The target is a DUF7848 domain-containing protein from Streptomyces, possibly just one domain of it: MRALLRHVVWRLGLASPVADLYAECVVCGERSPVVHDRDVEDGPEDWCIAHSGGHPSHRAFRAFVVSAWRTEPDDTVGDPSATG

The starting binder is an antibody Fv: VH: QVQLQQSGTELMRPGASVKISCKAFGYTFTKRRMNWMKQRPGQGLDWIGYIKPKKGDTTNNRKFKGKATLTVDRSSSTAYMELSSLTSEDSAVYYCARDAPTGRAGDYWGQGTLVTVSA VL: DIVLTQSPTYLAVSLGQRATISCRASESLYRTGNNDLHWYQQKPGQPPKLLIYRASNLASGIPARFSGSGSRTDFTLTINPVETDDVATYYCQQSWSEPITFGSGTKLEIK

Predicted structure:
Amino acid sequence: MRALLRHVVWRLGLASPVADLYAECVVCGERSPVVHDRDVEDGPEDWCIAHSGGHPSHRAFRAFVVSAWRTEPDDTVGDPSATG
Amino acid sequence: QVQLQQSGTELMRPGASVKISCKAFGYTFTKRRMNWMKQRPGQGLDWIGYIKPKKGDTTNNRKFKGKATLTVDRSSSTAYMELSSLTSEDSAVYYCARDAPTGRAGDYWGQGTLVTVSA
Amino acid sequence: DIVLTQSPTYLAVSLGQRATISCRASESLYRTGNNDLHWYQQKPGQPPKLLIYRASNLASGIPARFSGSGSRTDFTLTINPVETDDVATYYCQQSWSEPITFGSGTKLEIK
């Protein structure tokens, strides 16, 4: 009889609890600074407003939230004797 | 003109609690995270955690879970850190530092608060 | 936790020469076109002072003889030329993940 009771099962989780936040002008492709909180001074929202102030025809933006993910092996879930 | 002004030196006995203040000047207090760091004499820096002043959300290094409690008073633009159940291992200089908007560096630091715990 | 290993621990450099300090991260610090690695100077009795943010950007008010380079796991702080005012301890710090961690420091002295 073979011991086929162990194999790797993978979980997906956050590699960092911190996300990257930035904006991009759809018209010219310029980007705001990257920040890690929406409510920071001189963040992407403030940047968009200032950008339109200097370029009145530039009124459309994309907003980005970028998360870092990592997979981890989950030996507890992958052990049939542990899960029953 | 950004400045962080910390409260003064604390001489404490084991088992007591101490609350350190960090008053912010020259920027919108609610728009930046406030970090706290510990530095024992002749040693490097340990990150204790941060608080987001707008809503009071905190994240603590697990190393300081149950030791440090972070709060703010928005009306006075002041961040606080309370250290509980003091031991000699808590003797250190403690710093507050504001997050930069990009990269999360500490762009402005308080002058430091020395806490000495002696038997 | 991300470990930052600085080398050397102690560095003695002649005035006017180049000082080079290394910081190695246990994981890549790269995200969204930047590296979340920062450098600080600390003199006795003072708080750390930010020198370089995101690996290579000079902080406001810092002289151009300070520079940072590197990417992902390998980073370098360069001071060229070294002046007497540069006698201090230097730390790297990562903000890629939590907990935020610091290197153990490099003491710079003048020969």

The site runs along two stretches of the target. The antibody's heavy chain mostly faces the P33 to D42 loop, rich in acidic residues such as D37, D39 and E41. The light chain faces A15 to Y22, where a loop leads into a strand, along with V66, A68 and R70 on another strand.

Antibody residues are marked heavy or light and numbered sequentially along each chain; unmarked residues belong to the target. All structures and binding outcomes are computed, not measured. Each trial modifies the template, meaning the best design so far.

## Trial 1: heavy 100

Heavy A100G brings a predicted loss of affinity. This CDR-H3 alanine has no stable contact with the target, and the variant cannot be placed with confidence, so contacts offer no explanation. Glycine may simply make the loop too flexible.

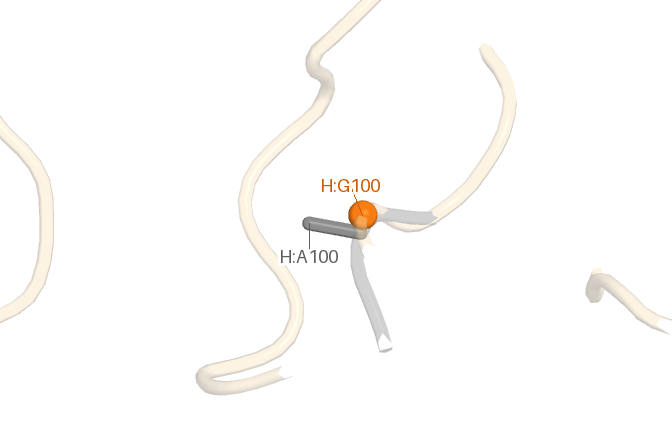
Heavy A100G overlaid on the template's pose, with the old side chain gray and the new one orange; target residues, blue in these close-ups, are too distant to appear. Throughout, dashed lines are the polar contacts of just the one model drawn; the text counts only contacts that most of the models share.

## Trial 2: heavy 28

The heavy T28D variant looks like a worse binder than the template in the model. The CDR-H1 threonine only grazes E41. The new pose is uncertain, but an aspartate here would bring negative charge toward an acidic loop, which plausibly repels it.

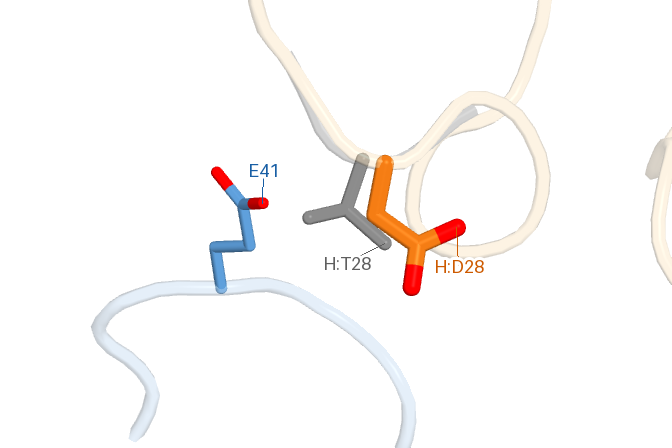
Heavy T28D beside target E41.

## Trial 3: light 31 and 96

Per the model, light R31N with light W96E probably lowers affinity. In CDR-L1, light R31 forms a salt bridge with D20 and hydrogen bonds to S16 and the V18 backbone. In CDR-L3, light W96 rests against A15, S16 and A68.

No reliable pose emerges. Asparagine lacks the arginine's charge and reach, and glutamate lacks the tryptophan's broad nonpolar face, so either could be responsible.

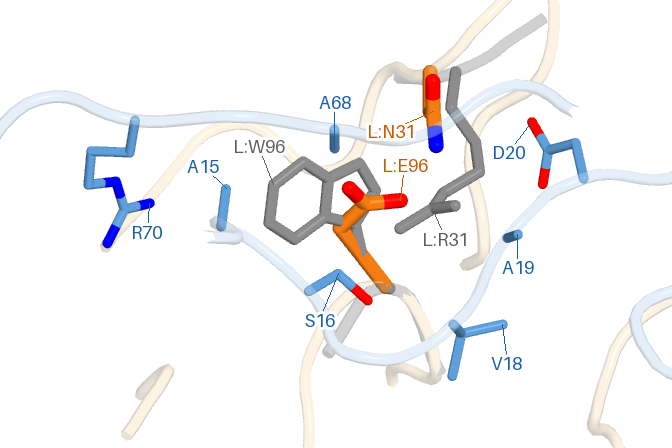
Light R31N and W96E overlaid on the template's pose, near target A15, S16, V18, D20 and A68.

## Trial 4: heavy 31, 101 and 104, light 32

With heavy K31Y, P101Y and R104Q plus light T32K, the antibody is predicted to bind less tightly. In the template, heavy K31 leans on V40 and E41, heavy P101 skims the same loop, heavy R104 lies against V18 and H36, and light T32 hydrogen bonds to D20. With four changes and no dependable pose, the cause cannot be singled out.

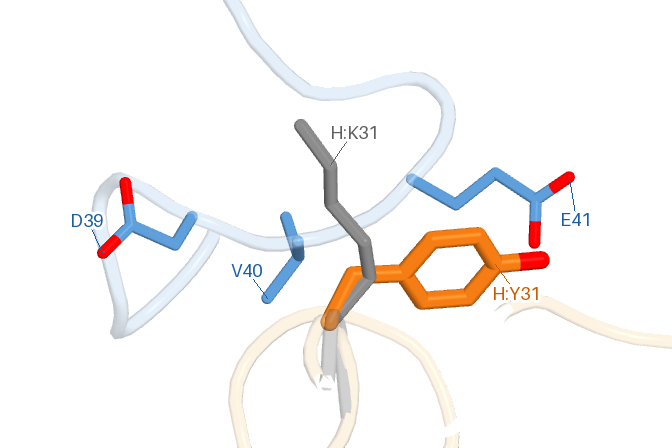
Heavy K31Y overlaid on the template's pose, near target D39, V40 and E41.

## Trial 5: light 32

When light T32I is made, predicted affinity slips. Threonine does two jobs here, hydrogen bonding to D20 while nestling against D20 and Y22. Isoleucine is similarly branched but larger, and has no hydroxyl. Although its pose is unresolved, this single change suggests that the spot beside D20 favors a small polar group.

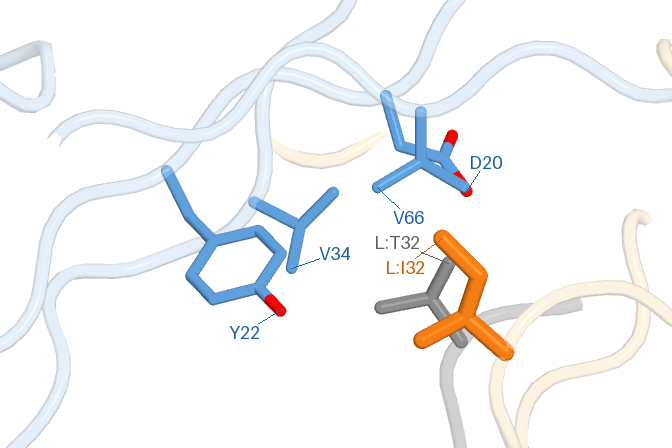
Light T32I among target D20, Y22, V34 and V66.

## Trial 6: heavy 54 and 104

Heavy K54R with heavy R104K gives a drop in predicted affinity. Heavy K54, in CDR-H2, pairs with D39, while heavy R104 lies along V18 and H36. Both changes keep the positive charge, yet the model finds no convincing pose. Side-chain shape apparently matters at one or both positions.

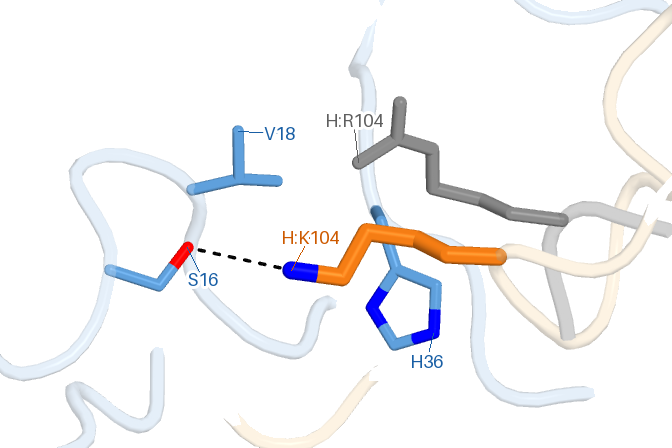
Heavy R104K near target S16, V18 and H36.

## Trial 7: heavy 27 and 54, light 97

The variant with heavy Y27R, heavy K54R and light S97Q looks like a weaker binder in the prediction. Heavy Y27 has no lasting target contact, heavy K54 bridges to D39, and light S97 brushes A15 and S16. The variant's placement is unreliable. Heavy K54R has now appeared in two setbacks, but always with other changes, so it is only a suspect.

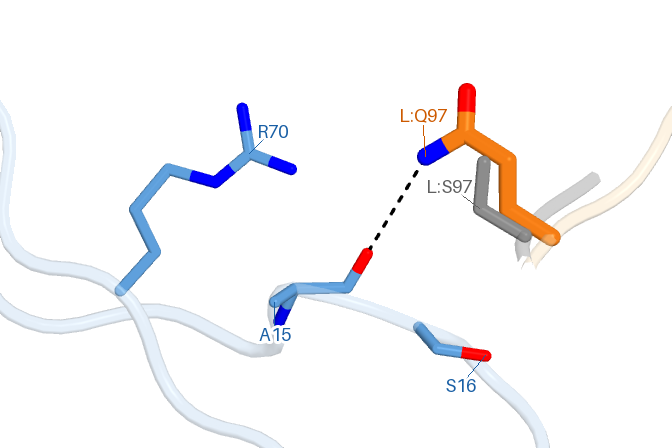
Light S97Q near target A15, S16 and R70.

## Trial 8: heavy 101, light 32 and 96

According to the model, heavy P101L with light T32V and W96L probably weakens binding. Heavy P101 makes only glancing contacts, but valine removes the light T32 hydroxyl that bonds to D20, and leucine offers A15 and A68 less surface than light W96. Both are plausible costs, though no trustworthy pose is available to check them.

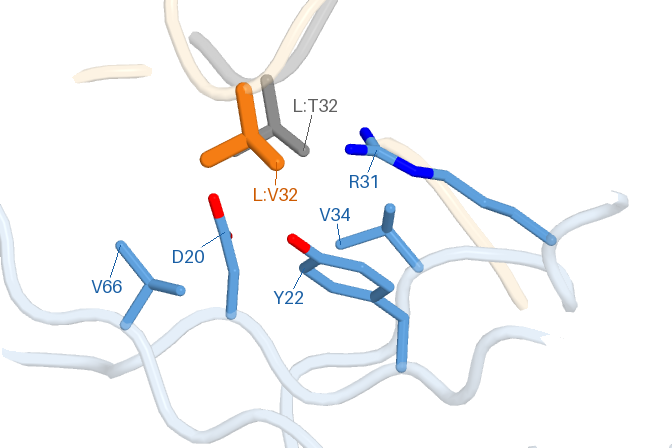
Light T32V near target D20, Y22, V34 and V66.

## Trial 9: heavy 52

The heavy K52Y variant is predicted to bind more tightly than the template. The CDR-H2 lysine's salt bridge to D37 gives way to tyrosine packing against that residue. Elsewhere, heavy K31 gains a hydrogen bond to the D39 backbone, heavy R104 gains one to S16, and heavy R33 meets V18. Light W96 loses its hold on S16, and heavy K31 leaves E41.

The salt bridge is evidently dispensable, and the benefit may come from how the surrounding interface settles. This variant becomes the template.

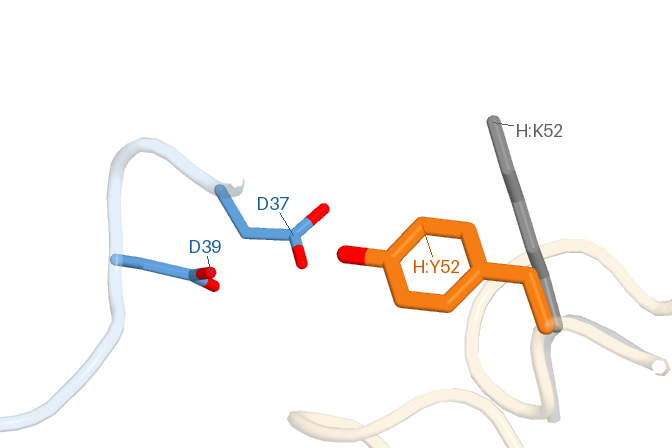
Heavy K52Y near target D37 and D39, with the old binder overlaid on the new pose.

## Trial 10: light 95

With light S95G, computed affinity falls. The CDR-L3 serine makes no consistent target contact, and the variant has no well-defined pose, so the reason is unclear. Glycine might loosen the loop that presents neighboring light W96.

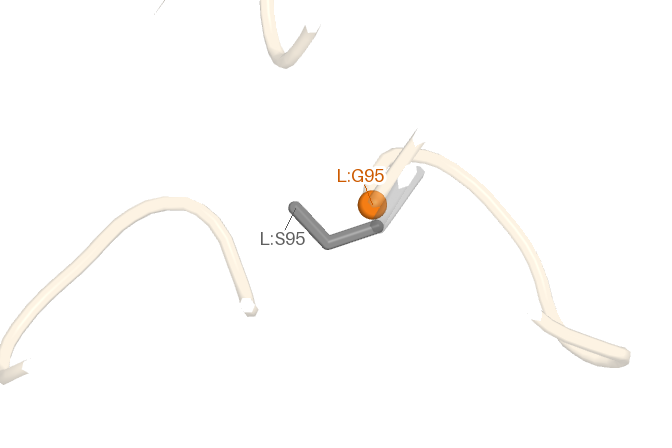
Light S95G, with no target residue near enough to draw.

## Trial 11: heavy 52, 100 and 104, light 97

Heavy Y52F, A100Y and R104Y together with light S97R produce a large predicted loss. In the template, heavy Y52 sits against D37, heavy A100 has no settled contact, heavy R104 hydrogen bonds to S16, and light S97 hydrogen bonds to R70.

The model cannot place the variant confidently. An arginine facing R70 could be repelled, and two new tyrosines could crowd CDR-H3, but these effects cannot be separated.

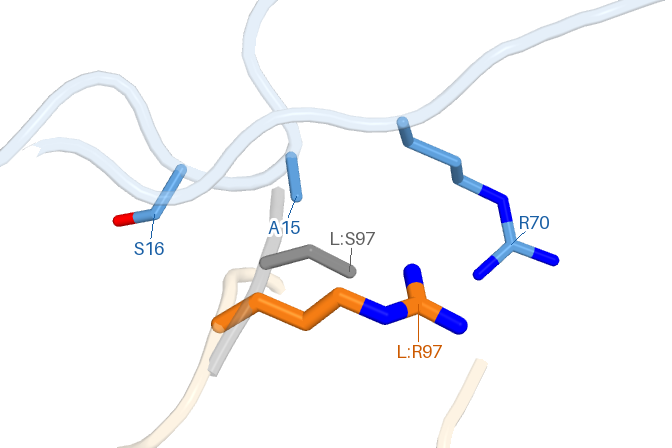
Light S97R near target A15, S16 and R70.

## Trial 12: heavy 31, 101 and 102, light 27

The variant with heavy K31F, P101K and T102Y plus light E27W looks like a better binder in the model. Two CDR-H3 positions go from glancing contact to real engagement. Heavy K101 lies against V40 and hydrogen bonds to the E41 backbone, while heavy Y102 covers P33 and V35. A positive side chain suits the acidic end of this loop, and a ring suits its nonpolar start.

There are trades: heavy F31 gives up the lysine's bond to the D39 backbone, light W27 packs against R70 in place of a salt bridge, and light S97 loses A15 and R70. CDR-H3 is a likely source of the gain, though no change is tested alone. All four enter the template.

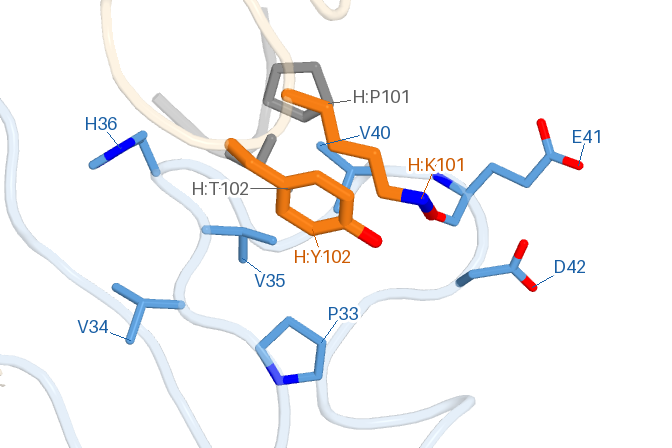
Heavy P101K and T102Y along the target loop from P33 to D42.

## Trial 13: light 31 and 54

Per the model, light R31H with light R54K probably reduces affinity. The histidine hydrogen bonds to D20 and touches V66 and A68, but the salt bridge and the bond to the V18 backbone disappear. In CDR-L2, light R54 hydrogen bonds to H36 and the V34 backbone, whereas lysine scarcely reaches either. Arginine's long, branched tip can serve several partners at once, which may matter at both positions.

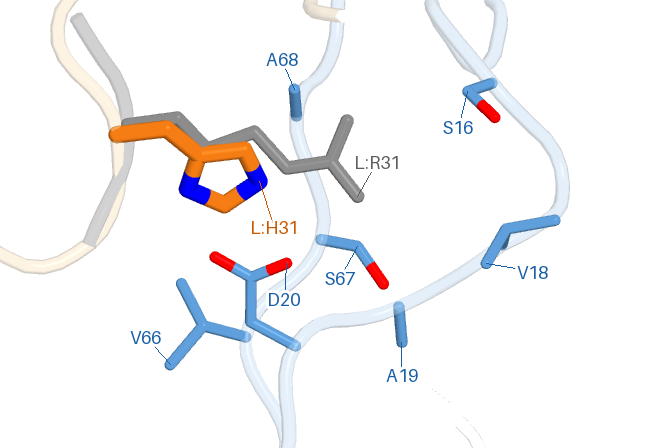
Light R31H near target V18, D20, V66 and A68.

## Trial 14: heavy 50 and 52

With heavy Y50A and Y52S, the antibody is expected to bind more tightly. Heavy Y50 only skims P17 and V18, and alanine makes no regular contact. Heavy Y52 by now both packs against and hydrogen bonds to D37, whereas serine just brushes D39. Heavy K54 loses its D39 salt bridge, and heavy R32 gains one with E41.

The direct contacts do not explain the gain; removing two rings may let the acidic loop sit more comfortably. Both changes are carried forward.

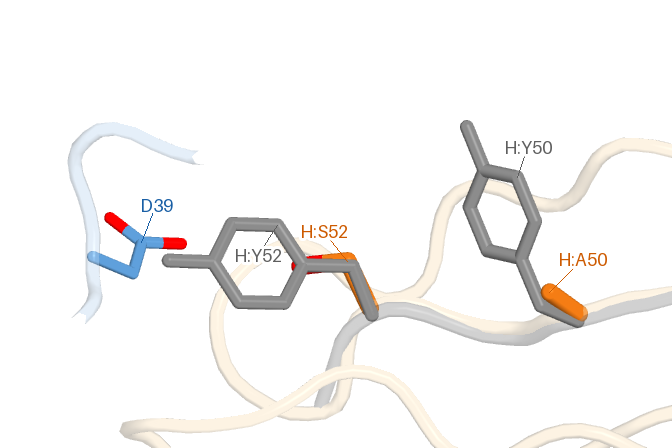
Heavy Y50A and Y52S with target D39, the old binder overlaid on the new pose.

## Trial 15: light 31 and 32

When light R31F and T32H are made, predicted affinity falls sharply. Phenylalanine packs against D20 and V66 to A68 but cannot supply arginine's salt bridge or hydrogen bond. Histidine bonds to Y22 in place of the threonine's partner, D20.

The pose shifts, with heavy R33 and K54 gaining salt bridges while light W27 leaves R70 and light R54 loses its hydrogen bonds. Depriving D20 of both polar partners seems to cost more than the new contacts repay.

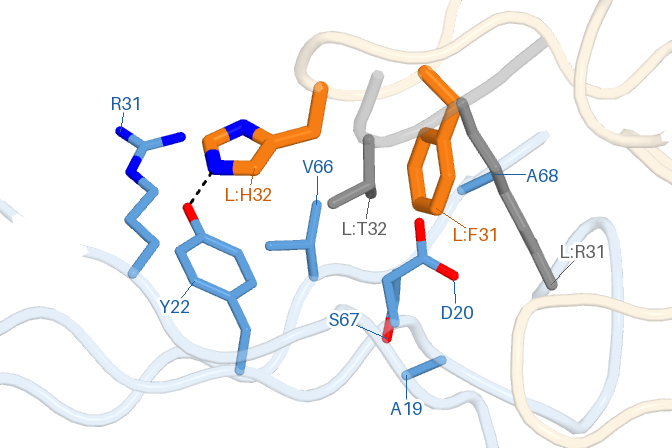
Light R31F and T32H near target D20, Y22, V66 and A68.

## Trial 16: light 98

Light E98P leaves predicted affinity about level. Glutamate and proline both rest against P17, suggesting that this contact needs no charge. Nearby, light S97 gains a hydrogen bond to S16. Heavy R104 gains a salt bridge with D37, but heavy D99 also approaches that like charge. The template keeps its glutamate.

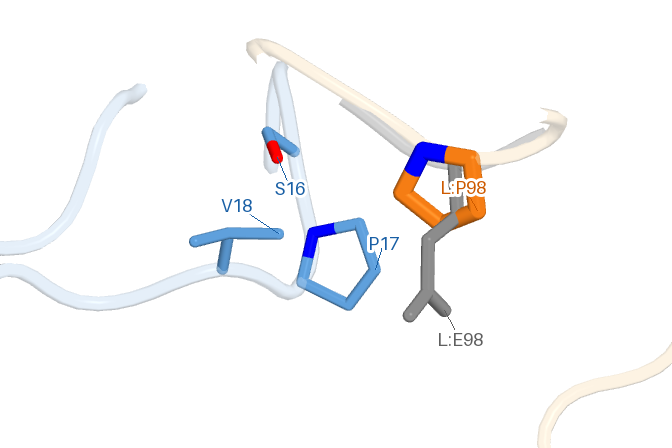
Light E98P near target S16, P17 and V18.

## Trial 17: heavy 55, light 59 and 97

The variant with heavy K55S, light A59Q and light S97T looks like a stronger binder in the prediction. Heavy 55 gives up a faint touch on D39, and light 59 has no stable contact before or after. Light T97 keeps the serine's packing against S16 and adds a hydrogen bond, perhaps because its branch steadies the hydroxyl. Heavy S52 also gains a hydrogen bond to D39. The three changes share the credit and join the template.

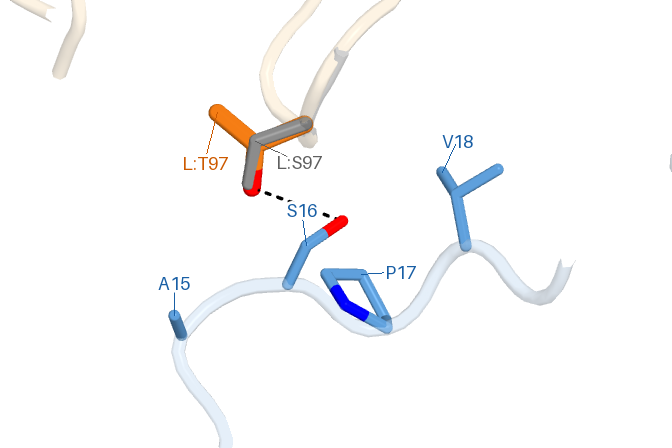
Light S97T beside target A15 through V18.

## Trial 18: heavy 33, light 96

According to the model, heavy R33Y with light W96D probably lowers affinity a great deal. Heavy R33 only grazes D37 at this stage, and tyrosine finds no steady partner. Light W96 covers A15, S16 and A68 and makes a backbone hydrogen bond to S16, none of which survives with aspartate. The heavy chain also loses bonds to H36, D39 and E41. Losing the tryptophan's surface is a likely cause, though it is not isolated.

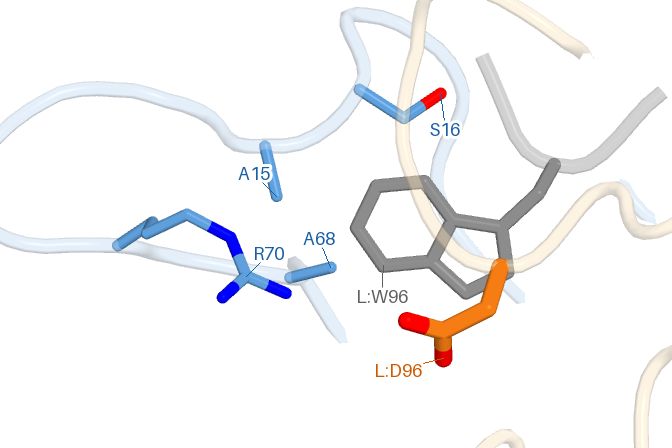
Light W96D near target A15, S16, A68 and R70.

## What the target wants

The best design overall comes from trial 17: VH: QVQLQQSGTELMRPGASVKISCKAFGYTFTFRRMNWMKQRPGQGLDWIGAISPKSGDTTNNRKFKGKATLTVDRSSSTAYMELSSLTSEDSAVYYCARDAKYGRAGDYWGQGTLVTVSA VL: DIVLTQSPTYLAVSLGQRATISCRASWSLYRTGNNDLHWYQQKPGQPPKLLIYRASNLQSGIPARFSGSGSRTDFTLTINPVETDDVATYYCQQSWTEPITFGSGTKLEIK

It carries heavy K31F, Y50A, K52S, K55S, P101K and T102Y, with light E27W, A59Q and S97T. Its predicted binding is far better than that of the starting antibody, although the modelled interface is only moderately confident.

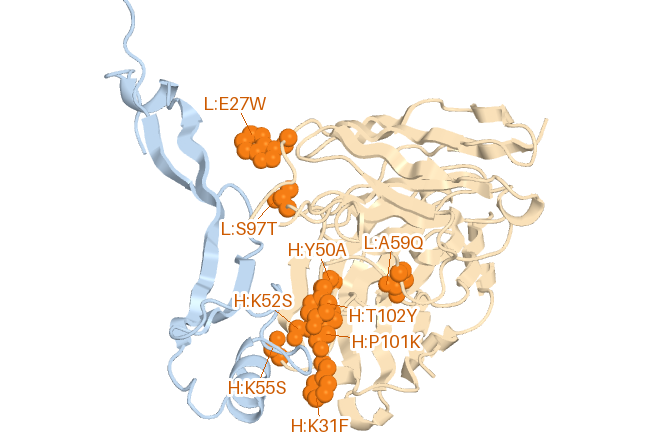
The final complex, with the target pale blue, the binder pale orange and the changed side chains as orange spheres.

On the light chain, the predictions favor polar partners for D20: arginine at light 31 and the small hydroxyl of threonine at light 32. They also favor tryptophan at light 96 over A15, S16 and A68, threonine at light 97 beside S16, and arginine at light 54 reaching V34 and H36. Light 98 accepts either glutamate or proline against P17.

On the heavy chain, they favor positive side chains placed to meet the acidic loop: heavy R32 with E41, heavy K101 with D42, and heavy R104 with D37. Tyrosine at heavy 102 covers P33 and V35, and small residues suit heavy 50 and 52, the latter hydrogen bonding to D39. Most of these preferences come from grouped changes, so individual contributions remain uncertain.

The predictions argue against glycine at heavy 100 or light 95, aspartate at heavy 28 near E41, and isoleucine at light 32. Every variant that replaces light R31, light W96 or heavy R104 also fares worse, always alongside other changes, so those residues are best kept. A salt bridge alone is no reason to keep a residue, as heavy 52 shows: the model appears to reward charge only where the side chain also fits.